User: The target is a bacterial STAS/SEC14 domain-containing protein: MPIQLNEEDGGKLLNVHVSGKLTSADYEHFVPEFERLVAENGKLRVLFDMTEFHGWDAGALWADTKFAIKHFADIARIAMVGETKWQHRMATFCKPFTKATIQYFDHAHSTEARAWLDKA

The starting binder is a nanobody: QWQLVESGGGLVQAGGSLRLSCTASGRTSDIVLYGWYRQTAGNEREWVAYIYINGNTLYADSVKGRFTISRDNAKNTVYLQMNSLKPEDTAVYYCAAKDESDPGFALFPDFASWGQGTPVTVSS

Here is the predicted structure of the unmutated complex.
């Protein structure tokens, strides 16, 4: 499945593994589960594991935009785990849609990503 | 892989109109999203509008109903038609594009390339 979800820390931490090319159908699965956890637990800490991510279609980007606008206040921290080559680009213009604290981690440092999320 | 050039900015009276253009050159076949942002001195860039390659559009509340984003695929050009302009629309306007391989999410969008900006001044 292109988006796989694992609940941790009693549902207050959400591990999101993204793989392959994301479509709008993937968000149709993801969003209801995210909303259930917010309803049960309040603001979440999120780990986005992008190590197998290969892209978006425009439908997925549209769905992601709608999700971000609706839920930007429901996330306390986001750890992004991916390839080192993405880190420079991702740090440049990262503010319009979220008040969450965001940090990027190379896949070789994924243990540090989890430790950072646990400090919240 | 691709560059963006904005044009069409200038000085206009309140209530007037301007049409901004953003032309993409280079390898553009994988672009899935174009955006317009604007920036005033000393502030962060503010999102204005998106157009997705599948045709969906989205606008910031402050411009909804007054601005229209559109595109011409044959020319690799995105337009921002700005009507009923107000002094608070004064800013440098930037075009941005995202291709399908870029990793950023809407929660923190990452645009691989930005144009140089085109200044718009709306006098009262």
């Amino acid at each position: 499945m292109p988006i796989q979800l694992n609940e941790e820390d009693g549902g207050k931490l959400l591990n999101v593994h993204v793989s392959g090319k994301l479509t709008s159908a993937d968000y149709e699965h993801f969003v209801p589960e995210f909303e259930r956890l917010v309803a049960e637990n309040g603001k979440l800490r999120v780990l986005f594991d992008m190590t197998e991510f290969h892209g978006w279609d425009a439908g997925a980007l549209w769905a992601d935009t709608k999700f971000a606008i609706k839920h930007f206040a429901d996330i306390a921290r986001i750890a992004m785990v991916g390839e080192t080559k993405w880190q420079h680009r991702m740090a440049t213009f990262c503010k319009p849609f979220t008040k969450a604290t965001i940090q990027y981690f190379d896949h070789a440092h994924s243990t540090e990503a989890r430790a950072w999320l646990d400090k919240a | 892989q691709w560059q963006l050039v904005e044009s069409g900015g200038g000085l206009v009276q309140a209530g007037g109109s301007l049409r901004l253009s953003c032309t993409a050159s280079g390898r553009t076949s994988d672009i899935v999203l174009y955006g317009w942002y604007r920036q005033t001195a000393g502030n962060e860039r503010e999102w204005v509008a998106y157009i997705y390659i599948n045709g969906n559009t989205l606008y910031a509340d402050s411009v909804k109903g007054r601005f229209t984003i559109s595109r011409d695929n044959a020319k690799n050009t995105v337009y921002l038609q700005m009507n009923s302009l107000k002094p608070e629309d004064t800013a440098v306007y930037y075009c941005a594009a995202k291709d399908e391989s870029d990793p950023g999410f809407a929660l923190f969008p990452d645009f691989a390339s930005w144009g140089q900006g085109t200044p718009v001044t709306v006098s009262s």

Where do they meet?

Model: The site is largely hydrophobic. The binder's CDR3 lies against target F48, W56, D64, M80 and W86, while CDR1 and CDR2 cover a helix bearing target L61, W62 and T65. Numbering is sequential along each chain. All structures and binding changes here are computed, not measured.

User: Is L58→F/S101→I/A112→P a gain or a loss for binding?

Model: Seemingly a large loss, with no reliable pose predicted. Binder L58 originally rests on target I69, while binder S101 and A112 only graze the surface. Proline may distort CDR3, but the substitutions cannot be judged separately.

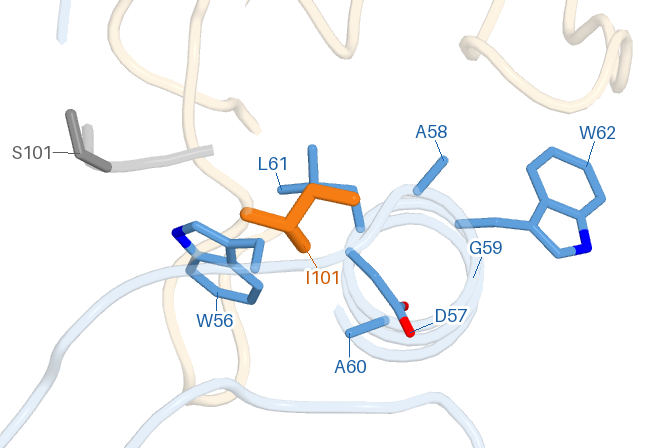
S101→I is overlaid on the earlier pose near target W56 and L61, with the old side chain gray, the new orange and target residues blue. Throughout, dashed lines are the polar contacts of just the one model drawn; only those that persist from model to model count as bonds in the text.

User: Does L58→G/E100→D/P103→R bind better or worse than the current lead?

Model: Far worse, by prediction, and its placement is uncertain. In the lead, E100 forms a salt bridge with target K21, and P103 sits against target F53 and W86. Arginine may fit that aromatic patch poorly, while glycine removes the side chain touching target I69.

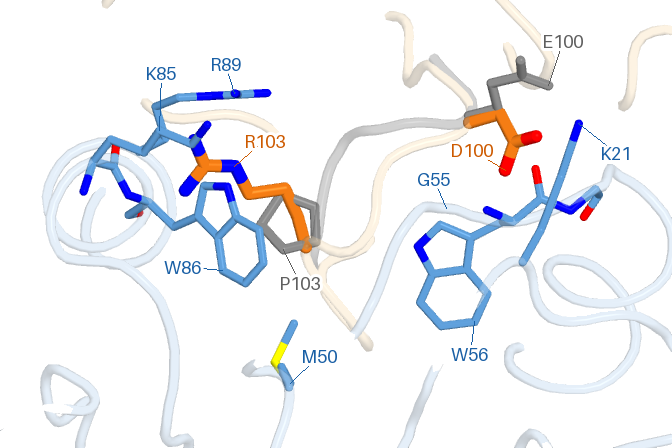
P103→R/E100→D is overlaid on the earlier pose near target K21, W56 and W86.

User: Is binding gained or reduced with Y50→T/N56→L/E100→S?

Model: Predicted binding is sharply reduced, with no dependable pose. The original side chains meet target F97, W62 and K21, respectively. Disturbing these separate patches together may be too much.

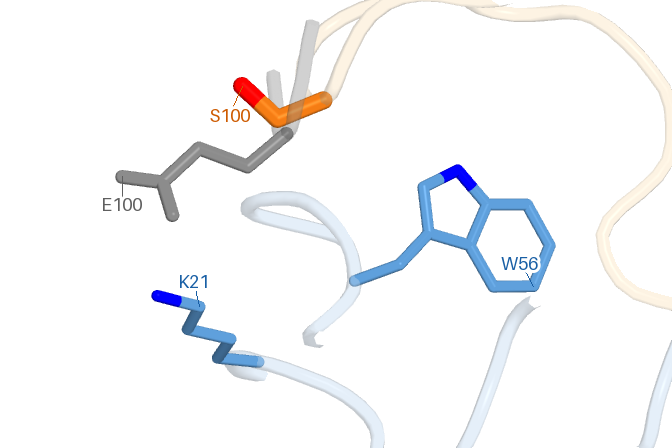
E100→S is shown with target K21 and W56.

User: Would you call S101→K/D110→F a gain or a loss?

Model: A predicted gain, so this becomes the current lead. Binder K101, like the serine, only brushes the loop around target F53. Binder D110 lies against target R89 and M90, whereas F110 has no consistent partner at this step. The contacts do not explain the improvement.

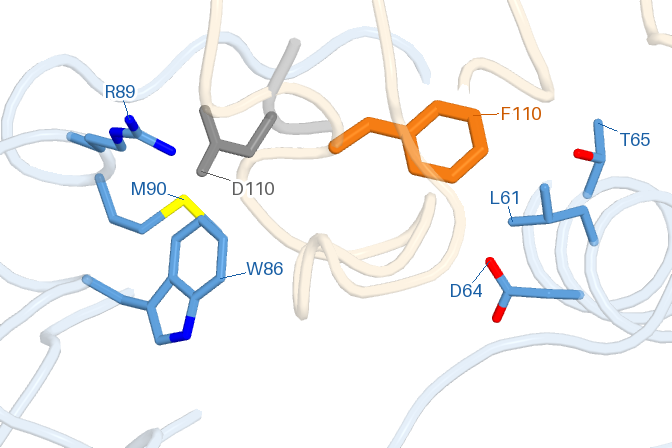
D110→F is shown with target W86, R89 and M90.

User: Does D102→H/A106→F leave binding better or worse?

Model: Far worse in the model, which cannot place it reliably. The lead's D102 and A106 make backbone hydrogen bonds with target W56 and D64, respectively. Alanine fits closely against target D64, so a phenyl ring may crowd the loop out.

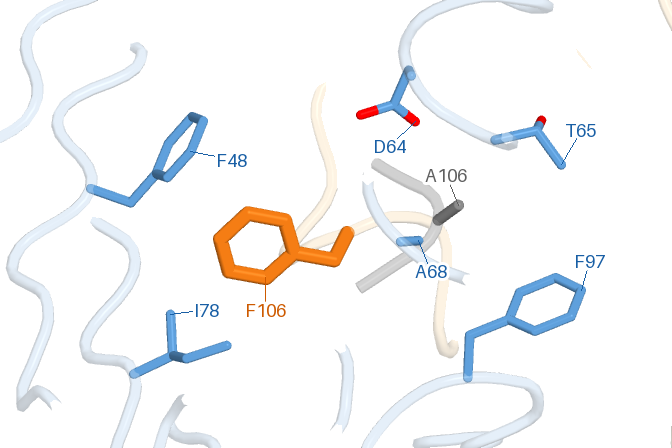
A106→F is overlaid on the earlier pose near target D64, T65 and F97.

User: Is binding gained or reduced with K98→Y/P103→L/F105→I?

Model: Greatly reduced, the prediction suggests, and no clear pose emerges. In the lead, K98 touches target W56 and L61, while binder P103 and F105 nestle among target F48, M50, F53 and W56. The replacements at 103 and 105 remain hydrophobic, so shape may matter here.

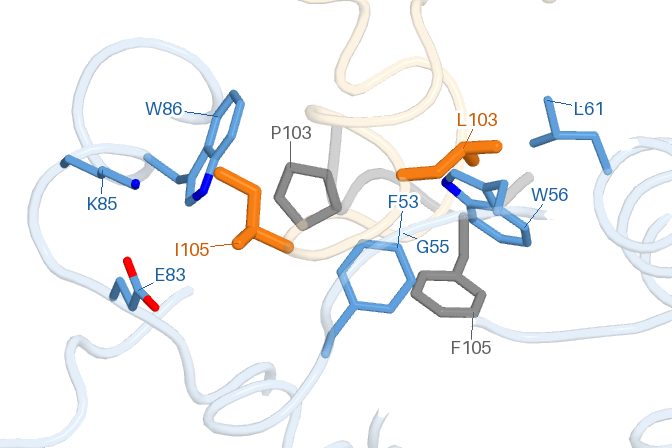
F105→I/P103→L is overlaid on the earlier pose near target F53, W56 and W86.

User: Is E100→V/K101→H a gain or a loss, in your view?

Model: Seemingly a heavy loss, without a trustworthy predicted pose. Binder E100 pairs with target K21 and bonds backbone to backbone with target W56, while binder K101 makes only glancing contact. Valine cannot form the salt bridge, and its branching may disturb the backbone pairing.

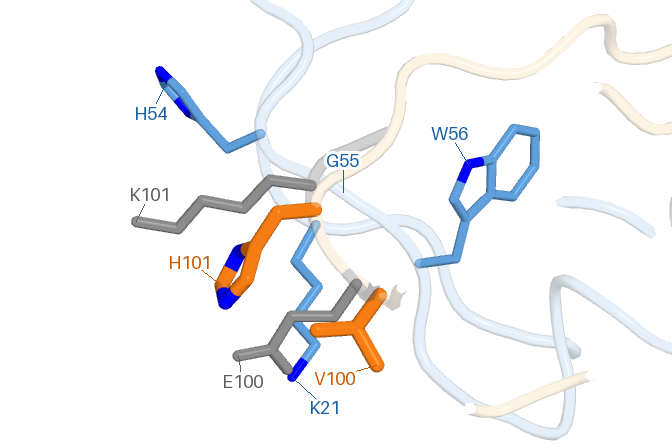
E100→V/K101→H is shown with target K21, H54 and W56.

User: Tell me whether Y52→F/N56→P/L58→I binds better or worse than the current lead.

Model: Better, by prediction, and all three substitutions carry forward. Binder F52 gives up tyrosine's hydrogen bond to target T65 but still covers target L61, W62 and T65. Binder P56 stays on target W62, and position 58 moves from target I69 to W62 and T65. A less polar CDR2 may suit this helix, though no substitution earns credit alone. Some CDR3 packing, including binder K98 against target W56, is lost.

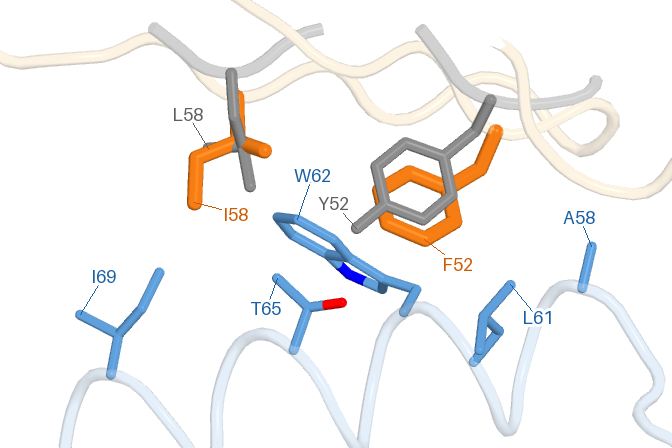
Y52→F/L58→I is shown with target W62, T65 and I69.

User: Is binding gained or reduced with F105→Y/F108→L?

Model: Reduced, in the model. Binder Y105 keeps target W56 but loses F48 and D64, while binder L108 keeps target M80 and I102 but loses Y104. Binder P103 also leaves target M50. The added hydroxyl may be awkward to bury, and leucine may fill less space than the ring.

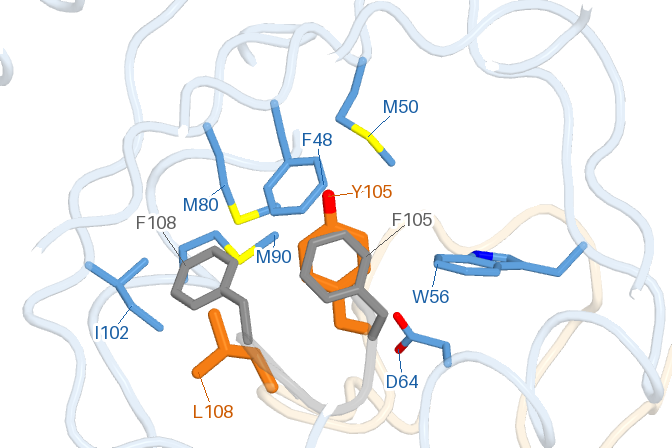
F108→L/F105→Y is shown with target F48, W56, M80 and I102.

User: Does Y50→L/E100→R/F110→N amount to a gain or a loss?

Model: Seemingly neither; it is a predicted wash, so the lead stays. Binder L50 loses target F97, and position 110 trades target W86 and R89, which F110 touches in the current lead, for M90. Binder R100 puts a like charge near target K21, yet retains the backbone pairing with target W56 and adds a hydrogen bond there. That bond and new framework contacts with target K95 may offset the losses.

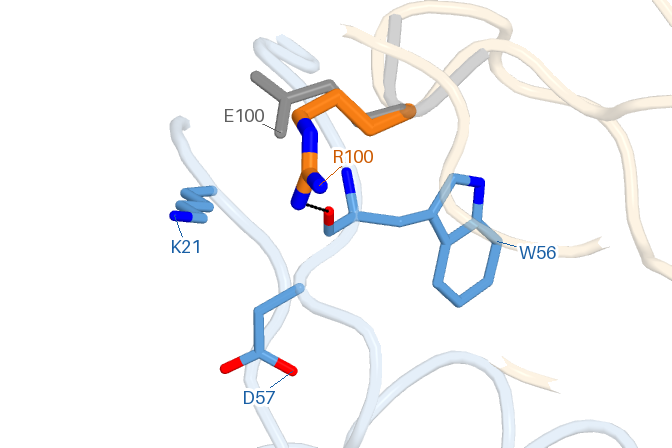
E100→R is shown with target K21, W56 and D57.

User: Is binding better or worse with L33→K/A106→V?

Model: Much worse, as modelled, and the pose shifts. Binder position 33 exchanges packing on target L61 for a hydrogen bond to T65. Binder V106 keeps its bond to target D64 but loses the backbone pairing with target F97, and the salt bridge to target K21 disappears. Added charge or bulk could be displacing the binder.

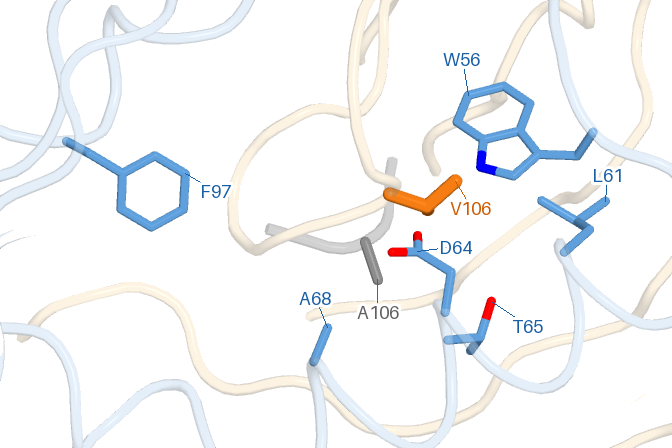
A106→V is shown with target W56, D64 and F97.

User: Does P56→L/F108→T/P109→I raise or reduce binding?

Model: It greatly reduces predicted binding. Binder L56 still meets target W62, but binder T108 loses target M80 and Y104 while picking up I78, and binder I109 slips off target P96. Poorer hydrophobic filling by CDR3 is a plausible cause.

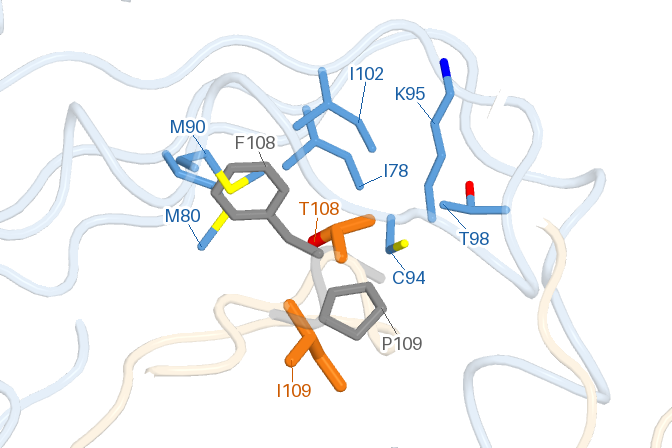
F108→T/P109→I is shown with target I78, M80, C94 and I102.

User: Is I58→P/G104→I/F105→Y a gain or a loss?

Model: Seemingly a large loss, with no convincing computed pose. The lead's I58 lies on target W62 and T65, and its G104 makes a backbone hydrogen bond to target W56. Proline may distort CDR2, and isoleucine may not fit where glycine does. Binder Y105 also appears in an earlier losing step, though never alone.

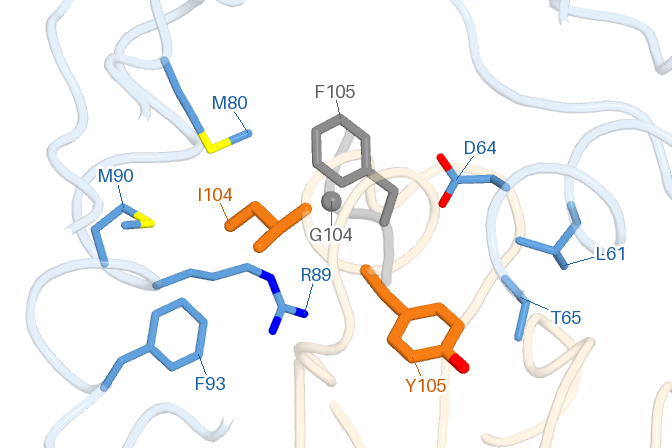
F105→Y/G104→I is shown with target L61, D64 and M80.

User: Does K101→E/G104→K bind better or worse than the current lead?

Model: Far worse, by prediction, with its placement unresolved. Binder K101 only skims the target, whereas binder G104 bonds to target W56. Losing glycine again suggests a need for its small size or flexibility, though the charge reversal may contribute.

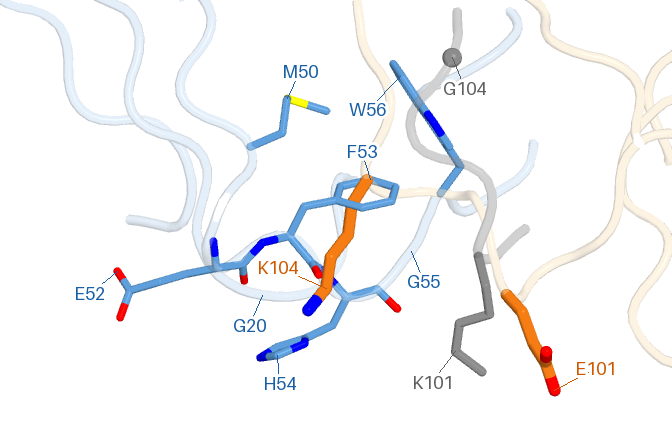
G104→K/K101→E is overlaid on the earlier pose near target F53, H54 and W56.

User: Is binding gained or reduced with D102→F/P109→Y?

Model: Strongly reduced in the prediction, which settles on no reliable pose. The lead's D102 bonds to target W56 and touches W86, while its P109 rests on target P96. Bulky rings may disrupt the loop's shape at either place.

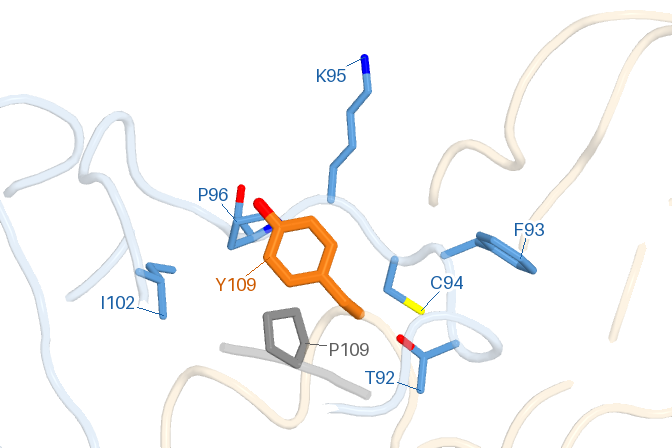
P109→Y is overlaid on the earlier pose near target F93, C94 and P96.

User: Which design comes out best?

Model: The one carrying Y52→F/N56→P/L58→I/S101→K/D110→F: QWQLVESGGGLVQAGGSLRLSCTASGRTSDIVLYGWYRQTAGNEREWVAYIFINGPTIYADSVKGRFTISRDNAKNTVYLQMNSLKPEDTAVYYCAAKDEKDPGFALFPFFASWGQGTPVTVSS

It is predicted to bind far better than the start, with moderate confidence in its interface.

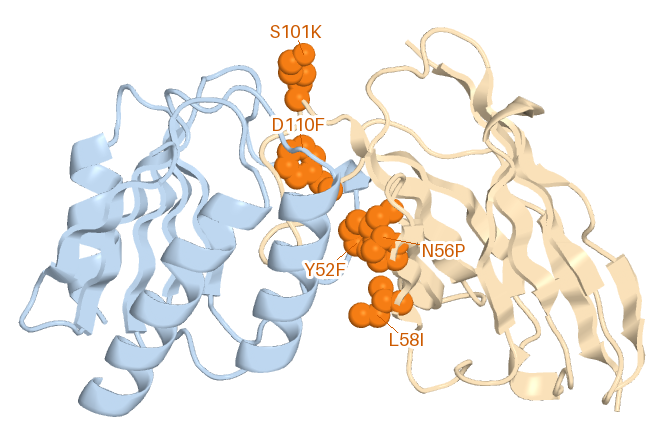
The final complex shows the target in pale blue and the binder in pale orange, with side chains that differ from the start as orange spheres.

User: What does this target want from a binder?

Model: The predictions favor a closely fitting CDR3 with a hydrophobic center: binder F105 against target F48 and W56, binder L107 against target F67 and A68, and binder F108 against target M80, I102 and Y104. Around these, they favor compact binder residues P103, G104, A106 and P109, with backbone hydrogen bonds to target W56, D64 and F97. On the helix bearing target L61 and W62, they favor nonpolar binder L33, F52, P56 and I58.

Binder positions 50, 100 and 110 allow some variation, and the salt bridge to target K21 appears dispensable in at least one combination. The predictions argue against added bulk at binder 102–104, 106 and 109, charge at 33, and replacing phenylalanine at 105 or 108. Every step combines substitutions, so these preferences for individual positions remain inferences.